# A nanobody against a Ktedonobacterales antibiotic biosynthesis monooxygenase

## The starting interface

The target was an antibiotic biosynthesis monooxygenase from Ktedonobacterales, possibly a single domain of it. All structures and outcomes here are model predictions, untested by experiment.

Target sequence: MIIVVFKHRPRAGVNLQEYDQFIKDLYLLGKQIPGFLSVSEYSAENGDRVAIEHFATMQALEQWRAFPEHIRMIQLGWERFYGSYTAQVCTTVSSVSWSVDSPVVKEEKG

Starting nanobody, numbered sequentially along the chain: QVQLVESGGGLVQPGGSLRLSCAASGFTLEDLHTYWVRQAPGKGPEWLSHMFRKGDRTKYTDSVKGRFTISRDNAKNTLYLQMNSLKPDDTAVYYCVAVDVLPPFEVYWGQGTQVTVSS

Predicted structure:
Amino acid sequence: MIIVVFKHRPRAGVNLQEYDQFIKDLYLLGKQIPGFLSVSEYSAENGDRVAIEHFATMQALEQWRAFPEHIRMIQLGWERFYGSYTAQVCTTVSSVSWSVDSPVVKEEKG
Amino acid sequence: QVQLVESGGGLVQPGGSLRLSCAASGFTLEDLHTYWVRQAPGKGPEWLSHMFRKGDRTKYTDSVKGRFTISRDNAKNTLYLQMNSLKPDDTAVYYCVAVDVLPPFEVYWGQGTQVTVSS
């Protein structure tokens, strides 16, 4: 399991509705990549955004990064949308899940 | 210093052929994803062809499939695009692109070579 923590901030003065659509369109492209498992978007009160991306393998992440439509979207982000960003590539050491609707703690390694 | 330099462009009649070259210096094309991209006046970039980093797989956009062939000579550190059955709609500046998908994730562009298809 490969996790990418993508923290990003809109460029000053950008239309936020266009920004949000840009990010939505970016991740709609991700569905075309085998092994792009999921993405979750979060917004902070200060306007910062975080995406948590899950990939089955490092090869899947490489395919996503090499996908021409993704490269084009990155360049558009540099040109018009991003004020700043960081991307951290992580591996899952372990995971624990719990839900009130299914109150059994599940632990998984890796 | 990292550099991609395209050559082989020019004026050609419809139905003609050209072979574009893209020589890399300062880095090795082997184990990078490599592409040919064109941009016609007033249009956005069109990603025509992709050679995967291992050289084991290639992809083409429908508009050039069967007419264009991407290849790479690792010993010469050079990417090629063989263009056959050229049409006026193929008129554009042609760029080679190399992508290193390992951190920090780098994209290298050449300066482009002009291809003009005109009767």

The nanobody sat on a helical stretch of the target. In CDR1, His33 lay against target Ala66, while Tyr35 hydrogen-bonded to the Ala66 backbone and shared target Pro68 and Ile71 with framework Trp47. CDR2's Arg53 formed a salt bridge with target Glu62. In CDR3, Val99 met target Ile71, Val101 rested on target Arg65 and Ala66 with a backbone hydrogen bond to Arg65, and Phe105 covered target Arg65 and Ile74.

All mutations were in the nanobody. Each mutant was made from, and compared with, the best design at the time, called the parent.

## CDR3 and CDR2 around target Glu62 and Arg65

Under Val101Leu/Pro103Gln, predicted binding was impaired, and the model could not place the nanobody reliably. Val101 had fitted against target Arg65 and Ala66, and Pro103 had grazed Arg65. A longer side chain may have crowded that spot, or losing proline may have loosened the loop.

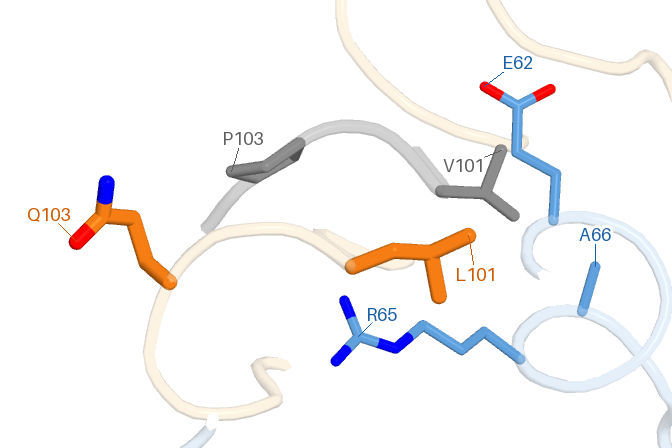
Val101Leu/Pro103Gln beside target Glu62, Arg65 and Ala66, with old side chains gray, new ones orange and target residues blue. Each close-up shows one of several predicted models, with close polar atoms joined by dashes; the discussion ignores those that don't recur across predictions.

Arg53Lys/Phe105Asp weakened the predicted interaction and left the pose uncertain. Lysine kept the charge that had paired with target Glu62, but lacks arginine's broad hydrogen-bonding head. Aspartate put a charge where a ring had covered target Arg65 and Ile74, probably a poor trade even beside an arginine.

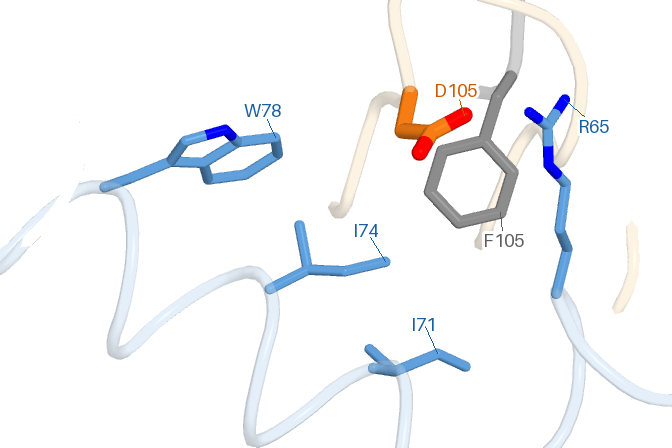
Phe105Asp near target Arg65, Ile71, Ile74 and Trp78.

Arg53Ala/Leu102Phe led to a predicted affinity loss, with no dependable pose. Alanine could not bridge to target Glu62. Leu102 had made no lasting contact, so the missing bridge was the simpler explanation, though the added ring could have contributed.

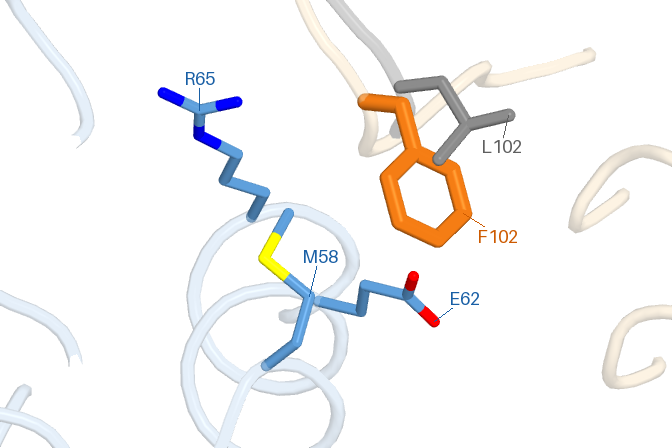
Leu102Phe, laid onto the parent's pose, near target Met58, Glu62 and Arg65.

## CDR1 and the surface around target Ala66

For Tyr35Val/His50Ser, the verdict was a poorer predicted binder, without a settled placement. Valine has neither the hydroxyl to bond with the target's Ala66 backbone nor tyrosine's reach toward Pro68 and Ile71. His50 had only brushed Ala66, but shrinking both residues may have left a hollow.

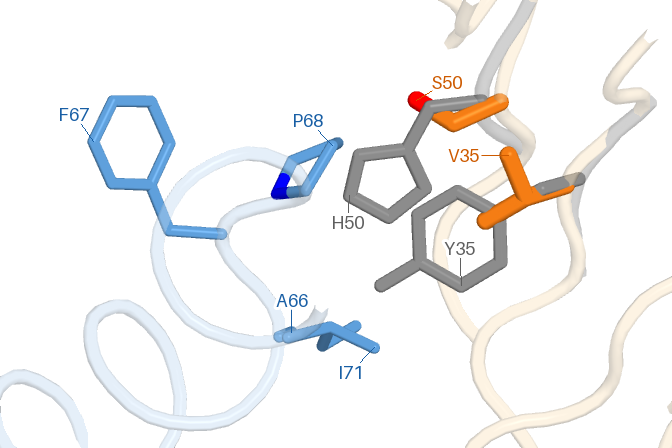
Tyr35Val/His50Ser, laid onto the parent's pose, beside target Ala66, Phe67, Pro68 and Ile71.

Predicted binding suffered under Tyr35Leu/Arg53Leu, and the pose was unresolved. The leucines offered hydrophobic surface but could replace neither the hydrogen bond to target Ala66 nor the salt bridge to Glu62. Either loss might have been enough.

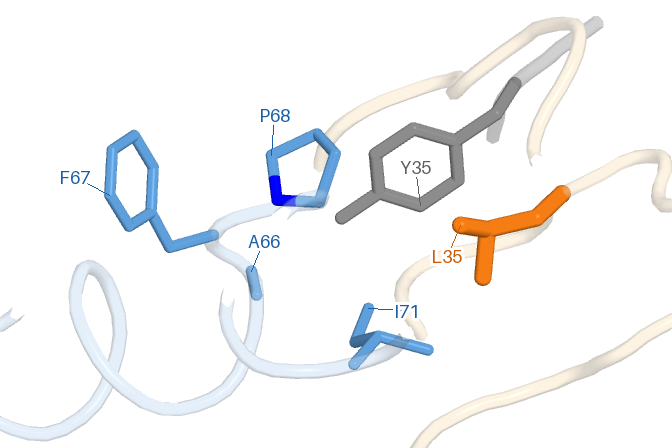
Tyr35Leu beside target Ala66, Phe67, Pro68 and Ile71.

His33Phe/Val101Leu weakened the modelled interaction, leaving no trustworthy pose. Both original residues had rested on target Ala66. Val101Leu had now appeared in two weaker mutants, which cast suspicion on it without clearing the phenylalanine.

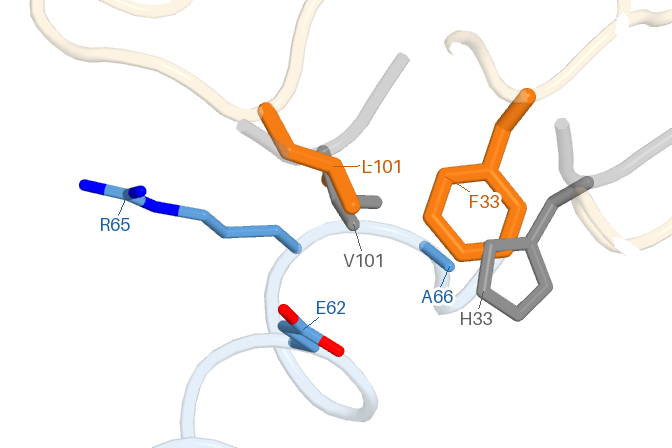
His33Phe/Val101Leu near target Glu62, Arg65 and Ala66.

## CDR2 and the patch around target Ile74

Gly55Ser/Phe105Leu brought a predicted affinity gain and became the parent. Leu105 kept the ring's contacts with target Arg65 and Ile74, and Arg53 now packed against target Glu62 as well as pairing with it. Position 55 stayed clear of the target. Leucine may have fitted more easily, or serine may have steadied CDR2; the two effects could not be separated.

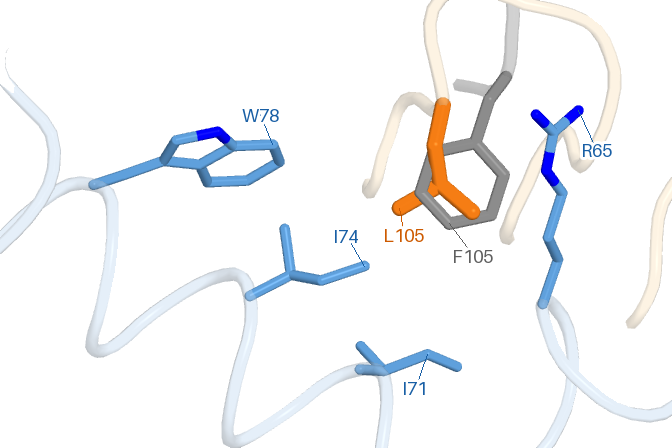
Phe105Leu among target Arg65, Ile71, Ile74 and Trp78.

Arg53Tyr/Leu105Ile was judged a much poorer binder by the model, which found no convincing pose. Tyrosine gave up the charge facing target Glu62. Isoleucine remained hydrophobic, but it branches nearer the backbone and may have met Arg65 and Ile74 less well.

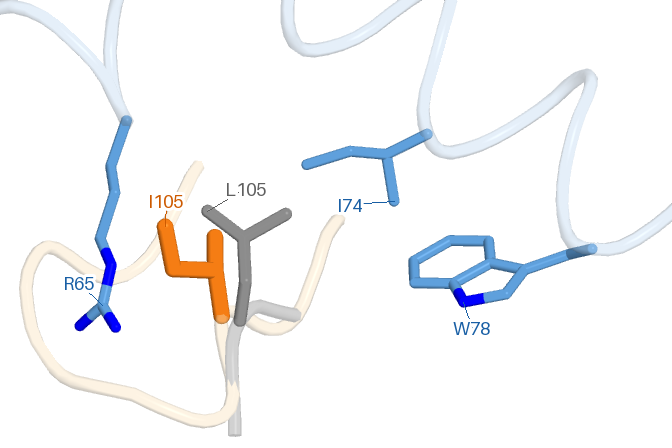
Leu105Ile, laid onto the parent's pose, near target Arg65, Ile74 and Trp78.

With Tyr35Val/Leu105Gln, computed binding was impaired and the placement doubtful. Valine again removed the hydroxyl that had bonded to target Ala66, while glutamine brought a polar amide to the largely nonpolar contact with Arg65 and Ile74.

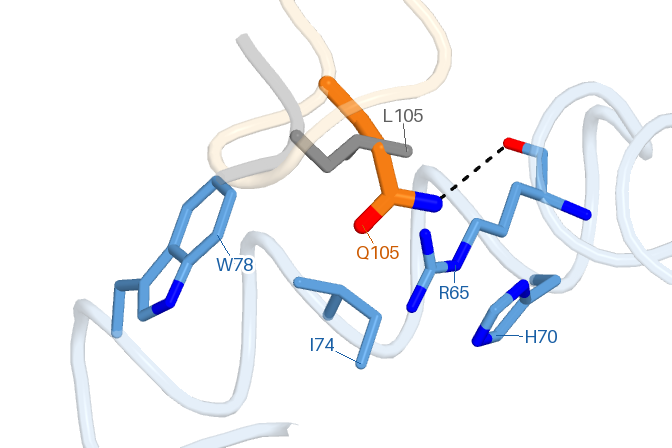
Leu105Gln near target Arg65, His70, Ile74 and Trp78.

Arg57Met/Leu105Pro weakened the predicted interaction, and the nanobody shifted. Met57 packed on target Gln59, whereas Arg57 had skimmed Gln63. Pro105 left target Arg65 and Ile74 for Ile71 and Trp78, with a backbone hydrogen bond to Gln75. Trp47 traded target Ile71 for Phe67 and Glu69, and Arg53 lost its salt bridge. The new contacts apparently did not repay the old ones.

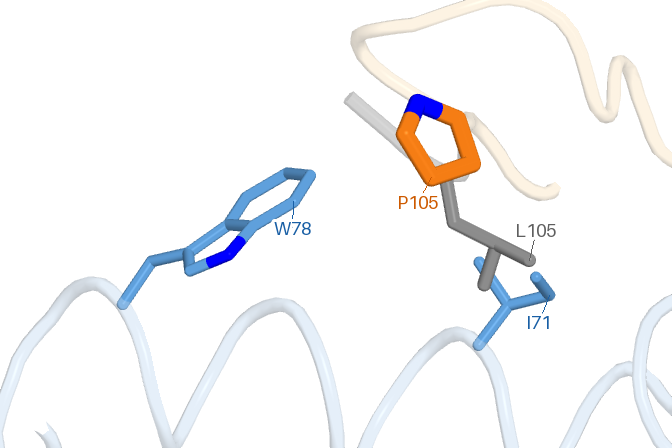
Leu105Pro near target Ile71 and Trp78, with the parent laid onto the new pose.

## CDR3 toward the target's strands

Arg53Ile/Pro103Phe gave a loss in predicted affinity. Pro103 had lightly touched target Arg65 and Val89, and Phe103 instead packed on Ala87 in a strand. Ile53, however, scarcely reached target Glu62 and could form no salt bridge, which may have outweighed the ring's contact.

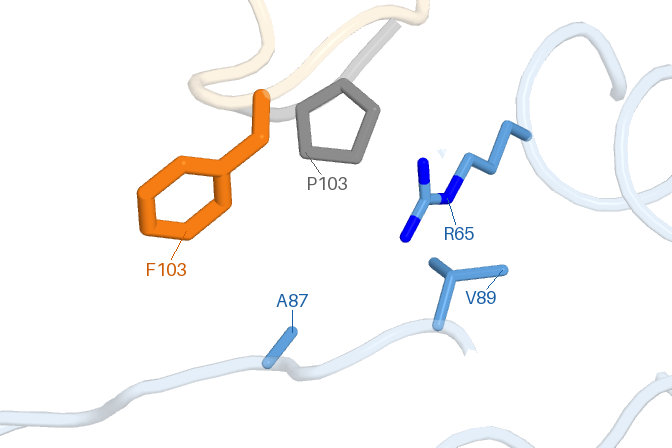
Pro103Phe near target Arg65, Ala87 and Val89.

The verdict on Asp56Asn/Pro104Phe was a far better predicted binder, and it became the parent. Asn56, like the aspartate, made no steady contact. Phe104 just reached target Ala87, which the proline had not, and Leu102 gained packing on target Met58. These modest contacts did not explain so large a gain; a reshaped CDR3 or the removed negative charge may have helped.

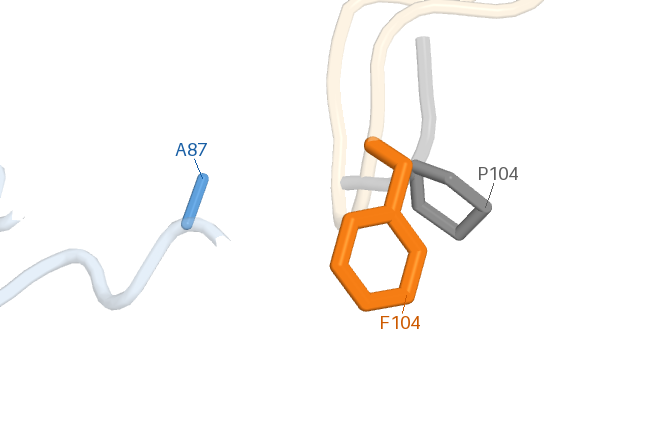
Pro104Phe beside target Ala87.

## The CDR1 and CDR2 face together with CDR3

Predicted binding fell sharply under His50Leu/Leu105Lys, and no clear pose emerged. His50 had been in only glancing contact with target Ala66. Lysine placed a positive charge where leucine had covered target Arg65 and Ile74, plausibly adding repulsion to the loss of hydrophobic packing.

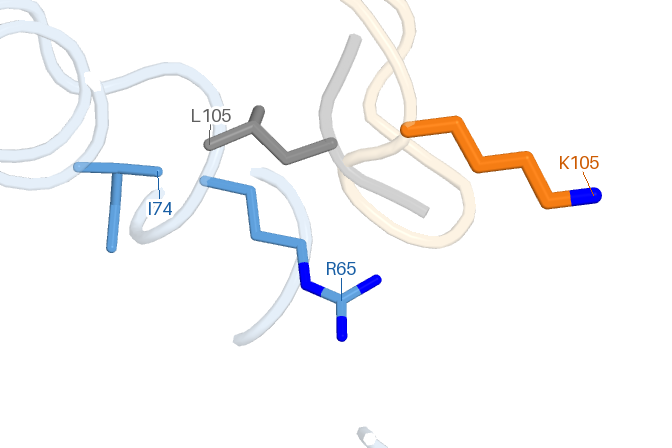
Leu105Lys, laid onto the parent's pose, near target Arg65 and Ile74.

Tyr35Val/Leu102Ile greatly weakened the predicted interaction. Ile102 kept leucine's contact with target Met58, but Val35 lost the hydrogen bond to Ala66 and the packing on Pro68 and Ile71. Leu105 also came off target Arg65, although Phe52 picked up Gln63. The missing tyrosine looked the likelier cause.

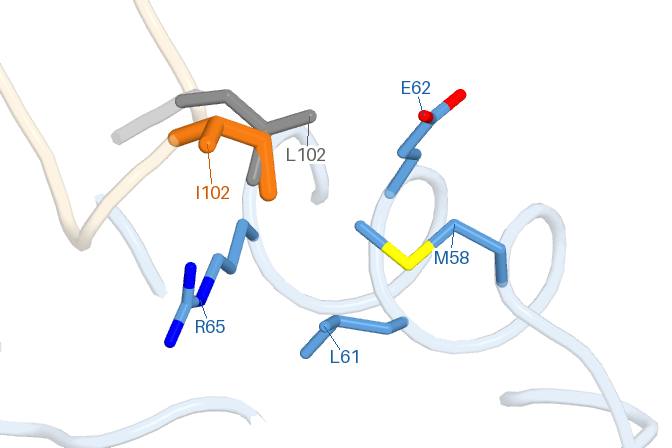
Leu102Ile among target Met58, Leu61, Glu62 and Arg65.

His50Ile/Val101Trp produced a large predicted affinity loss and moved the pose. Ile50 brushed target Ala66 as histidine had. Val101 had nestled against target Glu62, Arg65 and Ala66; Trp101 instead lay on Arg65, His70 and Ile74 and hydrogen-bonded to the Arg65 backbone. Phe52 gained contacts, but Tyr35 lost target Pro68 and Ile71, and Trp47 lost Ile71. The bulky indole seemed to have levered the nanobody off its seat.

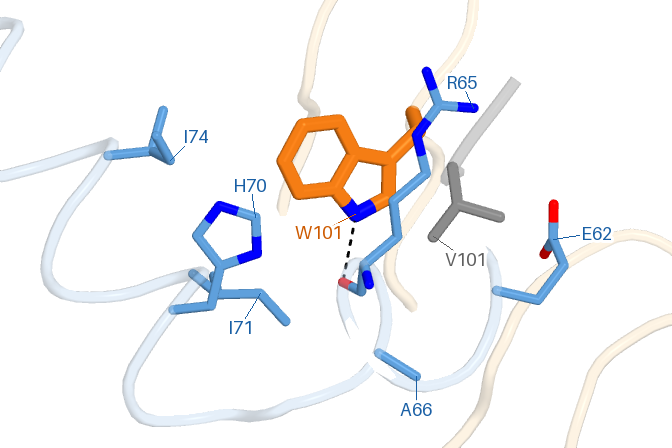
Val101Trp among target Glu62, Arg65, Ala66, His70, Ile71 and Ile74.

His33Trp/Val107Ile was rated an improved binder in prediction and was kept. His33 had packed only on target Ala66, whereas Trp33 spread across Glu62, Gln63 and Ala66 and hydrogen-bonded to Glu62, as an indole NH can and phenylalanine cannot. Position 107 moved from target Ile71 and Trp78 to Gln75 and Trp78, and Phe52 gained Gln63. Either mutation could have contributed.

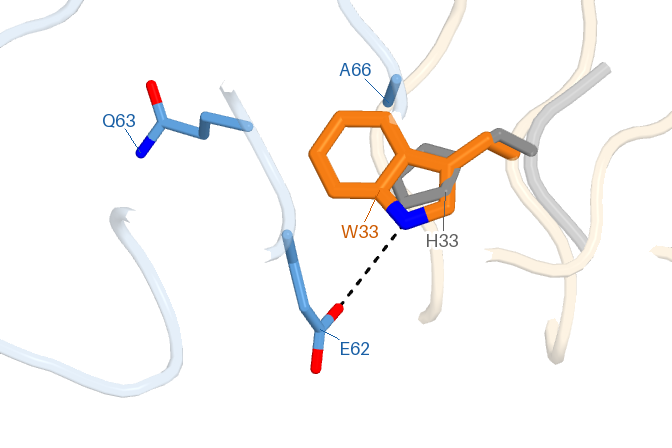
His33Trp against target Glu62, Gln63 and Ala66.

## The final complex

The best design carried His33Trp/Gly55Ser/Asp56Asn/Pro104Phe/Phe105Leu/Val107Ile. It had a confidently modelled interface and was predicted to bind far better than the start.

Final sequence: QVQLVESGGGLVQPGGSLRLSCAASGFTLEDLWTYWVRQAPGKGPEWLSHMFRKSNRTKYTDSVKGRFTISRDNAKNTLYLQMNSLKPDDTAVYYCVAVDVLPFLEIYWGQGTQVTVSS

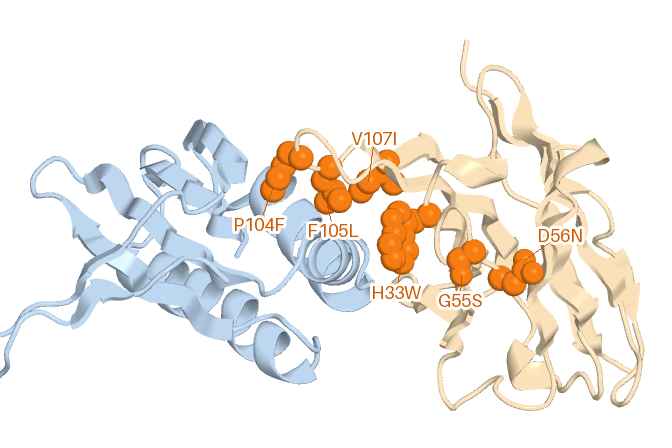
The final complex, target pale blue and nanobody pale orange, with side chains that differ from the start as orange spheres.

## What the target wants

Because mutations came in pairs, single-position preferences remain inferences. On the CDR1 and CDR2 side, the predictions favored hydrogen-bonding side chains with reach: Arg53 and Trp33 at target Glu62, and Tyr35 at the Ala66 backbone. Tyr35 and Trp47 together covered target Pro68 and Ile71, with His50 alongside on Pro68.

In CDR3 they favored hydrophobic residues of matched shape. Compact Val101 sat on target Glu62, Arg65 and Ala66, and the backbone at 101 and 103 bonded to Arg65. Val99 met target Ile71, Leu102 met Met58, and Phe104 ended up against Phe6, Ile74 and Tyr85. Leu105 spanned target Arg65, Ile71, Ile74 and Trp78, with Ile107 beside it on Gln75 and Trp78.

The predictions argued against replacing Arg53, even with lysine, making position 35 aliphatic, or enlarging Val101. Mutants with a charged, polar, β-branched or proline residue at 105 also fared worse, as did all those replacing His50 or Pro103. New contacts were a poor bargain when they came with a shifted pose that gave up the hold on target Glu62, Pro68 or Ile71.